Sequence changes in an antibody Fv designed against a Rhizobium sigma-70 region 4 protein

The target was an RNA polymerase sigma-70 region 4 domain-containing protein from Rhizobium.

Target sequence (residues cited without a prefix): MTASKASRNVVIERKRREGATLAALAEEFGVSQSTISQILAKQEKNRRAIKRRLEAPLRRVTKPYGGQ

Starting Fv (heavy chain H:, light chain L:, each numbered sequentially): VH: QVQLLESGGKLVKPGGSLRLSCAASGFTFSDYDMIWIRQAPGKGLEWISYINMDGSEIIYADSLMGRFTISRDNAKNSLYLQMNSLRTEDTAVYYCARLLPQPPDDSDRIFIIDHWGQGTLVTVSS VL: DIVMTQSPLSLPVTPGEPASISCRSSQSLVNSNGNNNLEWYLQKPGQSPQLLIYLADMRLSGVPDRFSGSGSGTDFTLKISRVEAEDAGVYYCMQSLQLPLTFGGGTKVEIK

Computed backbone of the complex, before any changes:
């Protein structure tokens, strides 16, 4: 993925979180709704993979934020 | 649970040497890249060195001027920092820290610190 | 080197009130996966730092939901909706995009 596509994809994901529809994003960025959906799915998969690695050895939900 | 325990911090005179150790437990040490970070008293955080899983890639902060050497012994679950030609500005709490393993099939490196040791105090003073 | 600039340096807060901490980077923290490589750490008095937020807005499991991160590119914010006594300490942002890892100067949150 080129640097310009990575920057586009970050903006797409941010605007989606802010409530933009797939149709609005597709129109704004000049791509199909299917392409928008694929971009968002890949980003979500990557973020979930990072979350899984960070939390894998801590499968228990009890972390000592406020505790001992 | 993941534990990182630094040791070896003490008072040394300028020009002296000191070796810090970091004992790892509760995880497969050889699967993780490791770093050292220091914090001068009352000051912020400064990254100082990086070593990858098998020790084949080592990177130092330019500010160290070749005075420090990071190493690891995966059979002993231990990370080390050899500090030479110590100066008063090296006075700090030294932390070992663990980096998130790189995601498979991803090209971009990620340097997220997910665990810190408790720290060991090094004081360099006349 | 990526310079991280954090404000305010000191933030006294009455319990139950909100707190907001700003972090700015000298260059974009976006990588090719579309992630903002920005973390927030809390160093409570007498303790080592602990991870709260990663990738700008992802809360680590076990961190209370009163903590939220936001921002993109070069401008980032950590918010605590209702500060509690246990939230006292020094908050640091850090960029995880490249070595050298670099930190903001810290924000001391004091409960009063």
């Amino acid at each position: 993925m080129t640097a310009s596509k990575a920057s586009r994809n970050v903006v797409i994901e941010r605007k989606r979180r802010e409530g933009a529809t797939l149709a609005a994003l597709a129109e704004e960025f000049g791509v199909s709704q299917s392409t928008i959906s694929q971009i968002l799915a890949k980003q979500e998969k990557n973020r979930r993979a990072i979350k899984r690695r960070l939390e894998a050895p801590l499968r228990r939900v009890t972390k000592p934020y406020g505790g001992q | 649970q993941v534990q990182l325990l630094e040791s070896g911090g003490k008072l040394v005179k300028p020009g002296g040497s000191l070796r810090l150790s970091c004992a790892a437990s509760g995880f497969t040490f050889s699967d993780y890249d490791m770093i050292w970070i220091r914090q001068a008293p009352g000051k912020g955080l400064e990254w100082i060195s990086y070593i990858n899983m098998d020790g084949s890639e080592i990177i130092y902060a330019d500010s160290l001027m070749g005075r420090f050497t990071i190493s690891r012994d995966n059979a002993k679950n231990s990370l080390y920092l050899q500090m030479n030609s110590l100066r008063t500005e090296d006075t700090a709490v030294y932390y070992c820290a663990r980096l998130l393993p790189q995601p498979p099939d991803d090209s971009d490196r990620i340097f997220i610190i997910d665990h810190w040791g408790q720290g060991t105090l090094v004081t360099v003073s006349s | 080197d990526i310079v991280m600039t954090q404000s305010p340096l000191s933030l006294p807060v009455t319990p139950g009130e909100p707190a907001s901490i700003s972090c700015r980077s000298s260059q974009s923290l976006v990588n090719s996966n579309g992630n903002n490589n920005l973390e927030w750490y809390l160093q409570k008095p007498g303790q080592s730092p602990q991870l709260l937020i990663y990738l700008a807005d992802m809360r680590l499991s076990g961190v209370p939901d009163r903590f939220s991160g936001s921002g993109s590119g070069t401008d980032f914010t950590l918010k605590i909706s209702r500060v509690e006594a246990e939230d006292a300490g020094v908050y640091y942002c850090m960029q995880s995009l490249q070595l050298p890892l670099t930190f903001g100067g810290g924000t001391k949150v004091e409960i009063k």

All structures and effects described here came from comparing computed models, and none was measured.

1. The L:G34->E mutant was predicted to engage the target more strongly than the starting design and became the incumbent. Glycine at this CDR-L1 position had only grazed target residues V10 and Q43. Glutamate lay against A6, N9 and Q43 and hydrogen-bonded to N9 and Q43, suggesting that a long side chain with a polar tip suited this previously underused site. Nearby, L:V30 reached A6, L:N33 traded packing against N46 for a backbone hydrogen bond, and L:N35 lost its bond to N46.

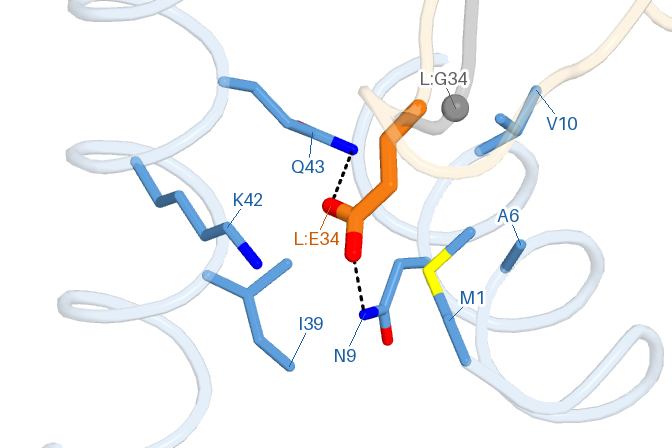
L:G34->E beside target A6, N9, V10 and Q43, with the old side chain in gray, the new one in orange and target residues in blue. Each close-up shows one of several predicted models, with close polar atoms joined by dashes; the discussion ignores those that don't recur across predictions.

2. The binder with H:L100->M + H:D114->R was predicted to outbind the incumbent, and both CDR-H3 changes were carried forward. Methionine kept leucine's contacts with R53 and L54 and added I50, while arginine rested against L54, which aspartate had scarcely reached. Longer, flexible side chains may have fitted this helix face better, although neither change was tested alone. L:Y54 lost contact with I50, and H:P101 lost a backbone hydrogen bond to R53.

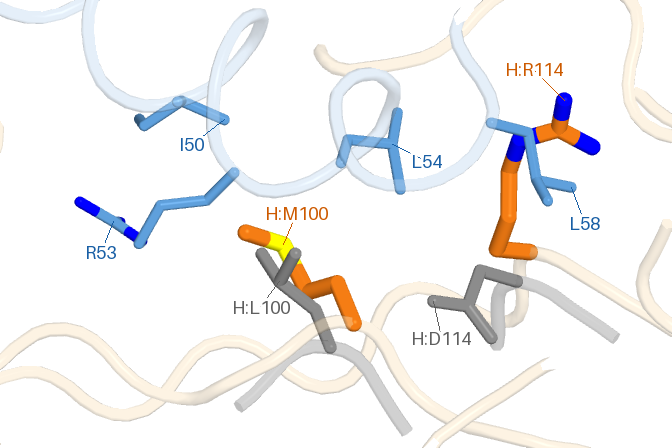
H:L100->M + H:D114->R with target I50, R53, L54 and L58.

3. The H:P103->I mutant was compared with the incumbent, and its predicted binding was judged about equivalent. Proline in CDR-H3 had only brushed R53, whereas isoleucine contacted A49, I50 and R53, and H:P104 also settled against R53. The contacts did not explain why this extra packing brought no clear benefit. Proline was retained.

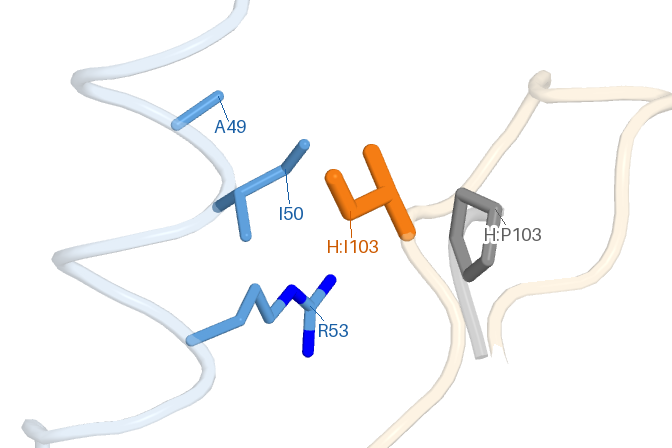
H:P103->I with target A49, I50 and R53.

4. With L:Y54->V, modelled engagement with the target weakened, and the change was dropped. This framework tyrosine had lain against K51 and L54 and hydrogen-bonded to E55. Valine, shorter and without a hydroxyl, kept only L54. The binder shifted, separating H:I110 from I50, and new hydrogen bonds involving the backbone, from H:R114 to L54 and from L:R59 to K51, apparently did not compensate.

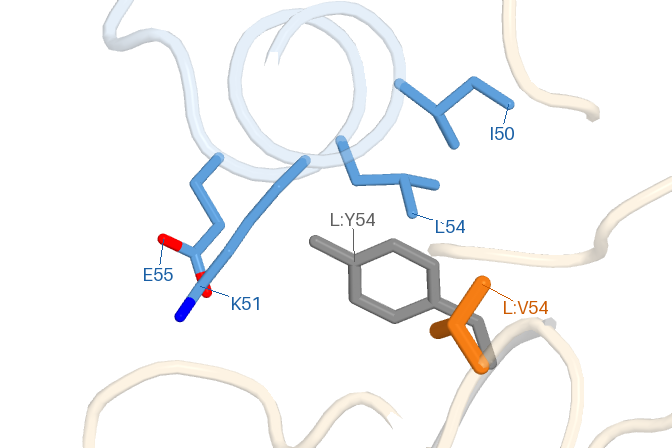
L:Y54->V with target I50, K51, L54 and E55.

5. The binder with L:E34->D + L:S61->D underperformed the incumbent in the predictions and was not kept. The shorter acid at L:34 contacted A6, N9 and V10 and still hydrogen-bonded to N9, but lost Q43. In CDR-L2, L:D61 preserved serine's backbone hydrogen bond to E55 and gained a salt bridge with K51, yet it lost the side-chain bond to E55 and placed a like charge beside that residue. Reduced reach, repulsion or both could have been responsible.

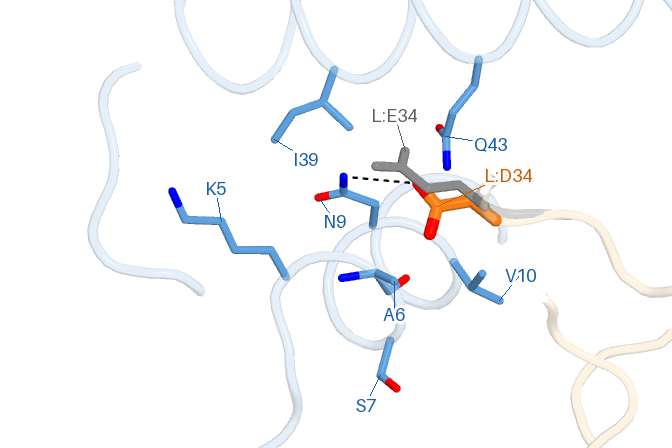
L:E34->D with target A6, N9, V10 and Q43.

6. When H:M100->L + L:E34->G was set against the incumbent, its computed binding was judged worse, so neither reversion was adopted. Leucine held R53 and L54 but gave up I50, and glycine forfeited glutamate's packing and its hydrogen bonds to N9 and Q43. The return of hydrogen bonds from H:P101 to R53 and from L:N35 to N46 seemed insufficient to offset these losses.

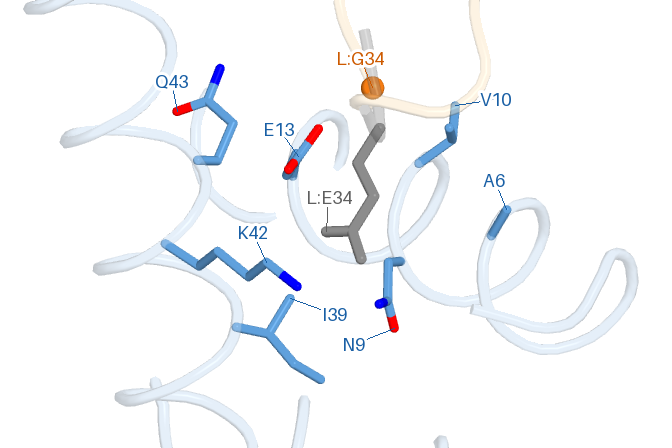
L:E34->G with target A6, N9, V10 and Q43.

7. The L:N33->L + L:D57->T mutant's engagement with the target was predicted to intensify, and it became the incumbent. In CDR-L1, leucine made a backbone hydrogen bond to N46, with which asparagine had only marginal contact in this comparison. In CDR-L2, aspartate had formed a salt bridge with R17 while sitting close to the acidic E13. Neutral threonine stayed against R17 without that repulsion, and framework L:S72 gained packing against R14. Relief of the charge conflict was a plausible cause, but the changes were not separated.

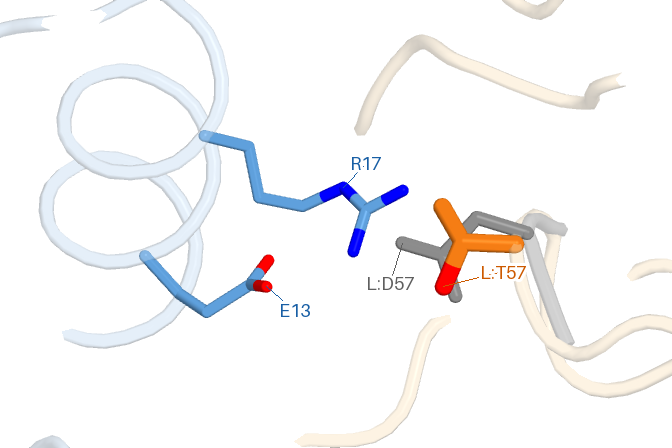
L:D57->T with target E13 and R17.

8. The binder with H:M100->P + L:E34->G was predicted to fall far short of the incumbent and was discarded. Proline retained L54 but lost I50 and R53, while glycine offered only a backbone hydrogen bond to Q43 in place of glutamate's network. The binder moved, and L:L42, L:K44 and L:L52 came away from Y65. Trimming side chains in both loops, perhaps compounded by proline's constraint on the backbone, may have unsettled the wider interface.

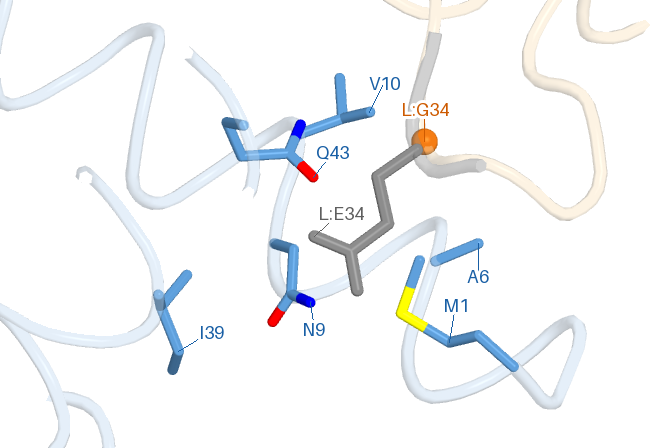
L:E34->G with target M1, A6, N9 and Q43.

9. The H:M53->K + H:F111->R mutant was judged about equal to the incumbent in predicted binding and was not adopted. Neither position, in CDR-H2 and CDR-H3 respectively, touched the target consistently before or after, which probably explained why the added positive charges were tolerated. A backbone hydrogen bond to R53 passed from H:Q102 to H:P101.

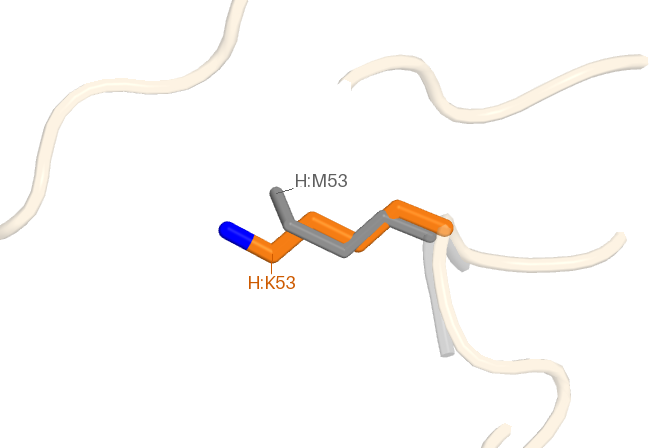
H:M53->K, with no target residue near enough to be drawn.

10. With H:D106->E, predicted engagement remained steady, and the incumbent stood. Neither acid made lasting contact with the target from this CDR-H3 position. Although H:D106 had hydrogen-bonded to N46 in the starting model, that bond was not a stable feature of the incumbent, and the longer side chain did not restore it.

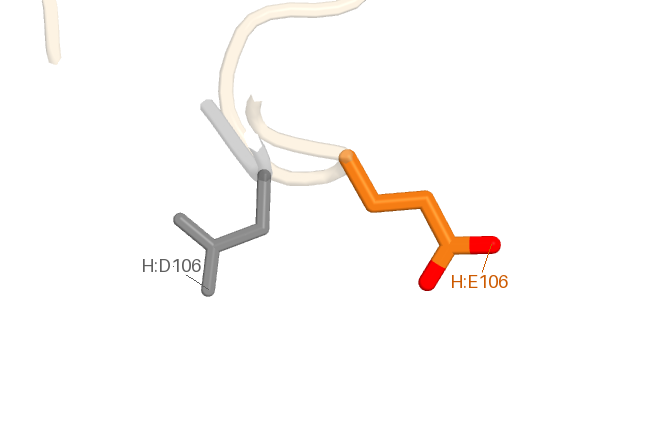
H:D106->E, with no target residue within drawing distance.

11. The binder with L:V30->Y was predicted to underperform the incumbent by a wide margin, so valine stayed in CDR-L1. Tyrosine kept the contacts with A6 and V10 and added a hydrogen bond to Q43. However, L:E34 left A6 and gained a salt bridge with K42, while L:S72 lost its packing and hydrogen bond with R14. The bulky ring may have disturbed an arrangement that compact valine allowed, at a cost greater than the value of the new contacts.

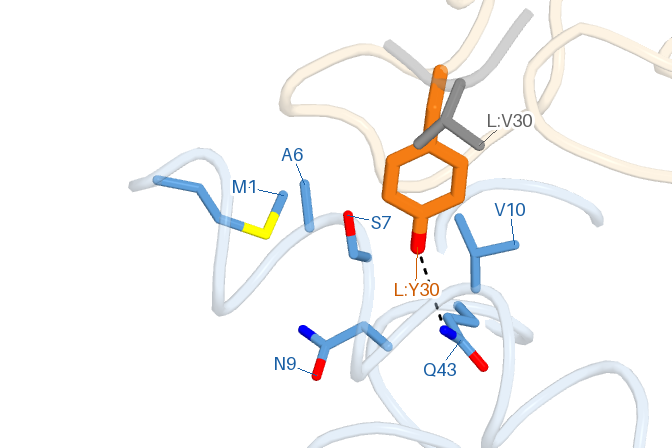
L:V30->Y with target A6, N9, V10 and Q43.

12. For H:D106->E + H:F111->R, modelled binding was judged comparable to that of the incumbent, which was retained. Both CDR-H3 positions again lacked persistent target contacts, in agreement with mutants 9 and 10. Elsewhere, H:P103 moved against R53, H:Q102 lost its backbone hydrogen bond to R53, and L:L42 parted from Y65.

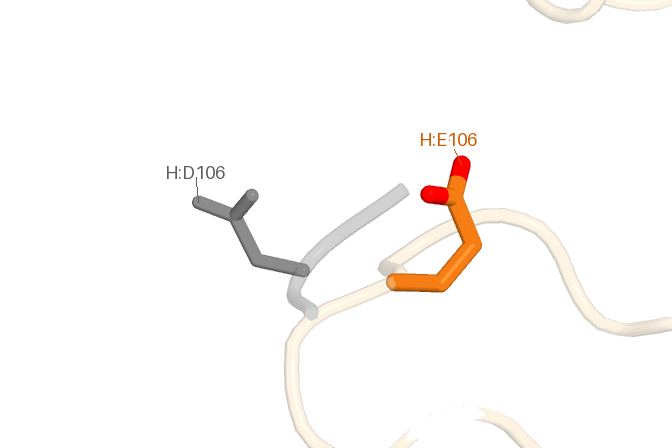
H:D106->E in the double mutant, with no target residue close enough to show.

13. The L:E34->N mutant's predicted engagement faded sharply, and glutamate was kept. Asparagine still touched A6 and Q43, but lost M1 and N9 and made none of glutamate's hydrogen bonds. L:T57 also lost contact with R17. As a lone change, this gave direct evidence that polarity was not enough at L:34, and that the site probably depended on glutamate's length, its carboxylate or both.

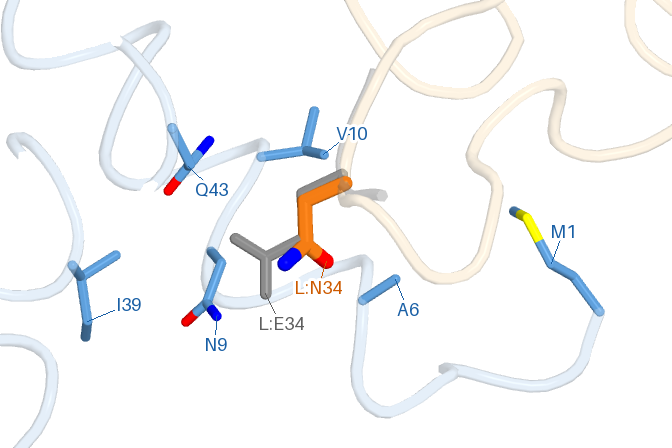
L:E34->N with target M1, A6, N9 and Q43.

14. The binder with H:P103->L + L:L33->F trailed far behind the incumbent in the predictions and was set aside. Beforehand, H:P103 had skimmed R53 and L:L33 had made a backbone hydrogen bond to N46. The mutant could not be placed reliably on the target, so no contacts were available to explain the result. The earlier tolerance of isoleucine at H:103 cast suspicion on the phenylalanine, without establishing it as the cause.

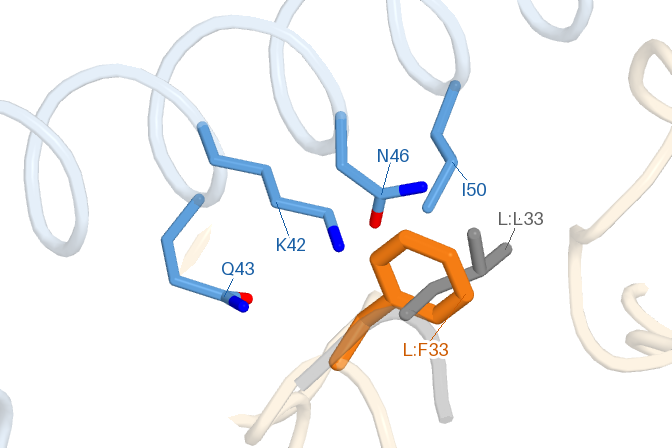
L:L33->F with target K42, Q43, N46 and I50.

15. The L:E34->Y + L:L55->V mutant was compared with the incumbent, and its predicted binding was judged much worse. Tyrosine lay against M1, A6 and N9 but lost Q43 altogether, along with the hydrogen bond to N9. Valine in CDR-L2 preserved leucine's contact with I50, while L:Y54 gained I50 and L:S72 lost packing against R14. The missing polar bonds at L:34 seemed the likelier cause, though valine could have contributed. Neither change was kept.

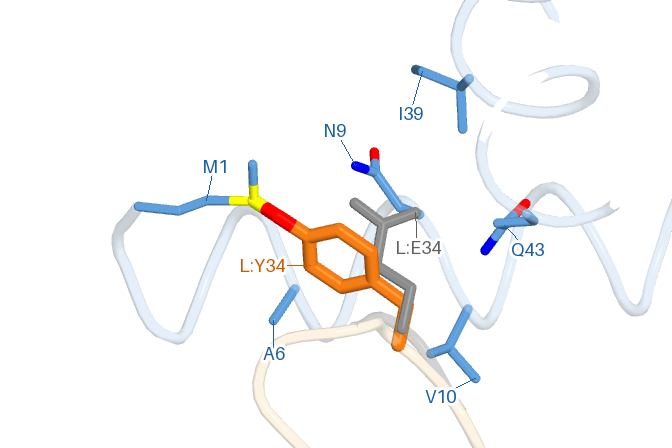
L:E34->Y with target M1, A6, N9 and Q43.

16. With H:P101->R + H:P103->A, computed engagement was essentially unchanged, and the incumbent remained. Both CDR-H3 prolines had made only glancing contact with R53, as did the new alanine. Arginine formed a backbone hydrogen bond to R53 while H:Q102 lost its own, an exchange that probably left little net difference.

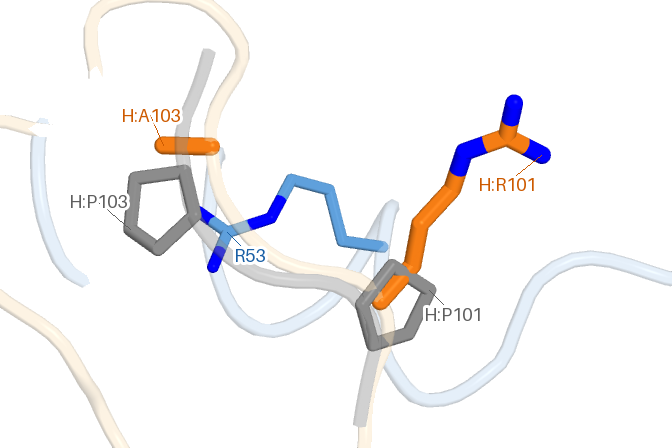
H:P101->R + H:P103->A with target R53.

The best design overall was mutant 7, which carried H:L100->M + H:D114->R + L:N33->L + L:G34->E + L:D57->T. It was predicted to bind far better than the starting Fv, with moderate confidence in the modelled interface.

Final sequence: VH: QVQLLESGGKLVKPGGSLRLSCAASGFTFSDYDMIWIRQAPGKGLEWISYINMDGSEIIYADSLMGRFTISRDNAKNSLYLQMNSLRTEDTAVYYCARLMPQPPDDSDRIFIIRHWGQGTLVTVSS VL: DIVMTQSPLSLPVTPGEPASISCRSSQSLVNSLENNNLEWYLQKPGQSPQLLIYLATMRLSGVPDRFSGSGSGTDFTLKISRVEAEDAGVYYCMQSLQLPLTFGGGTKVEIK

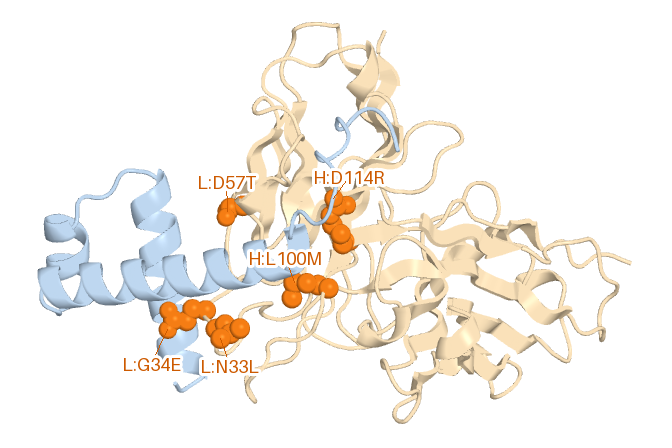
The final complex, with the target in pale blue, the binder in pale orange and side chains that differ from the start as orange spheres.

The predictions most clearly favored glutamate at L:34, where it could hydrogen-bond to target N9 and Q43 together. Every mutant that replaced it, whether with glycine, aspartate, asparagine or tyrosine, fared worse, although several carried a second change. They also favored compact valine over tyrosine at L:30, against A6 and V10, and tyrosine over valine at L:54, spanning K51, L54 and E55. Paired changes gave less direct support to long side chains at H:100 (methionine, across I50, R53 and L54) and H:114 (arginine, against L54), and to leucine at L:33 with neutral threonine at L:57. A light-chain framework patch including L:L42, L:L52, L:F67 and L:D87 held Y65 in the final model but was never varied.

The predictions argued against aromatic bulk in CDR-L1, against proline at H:100, and against acids facing E13 or E55 even when a salt bridge was available, with much of this evidence coming from double mutants. They showed no clear gain from the changes tried at H:53, H:101, H:103, H:106 and H:111, where the incumbent touched the target lightly or not at all.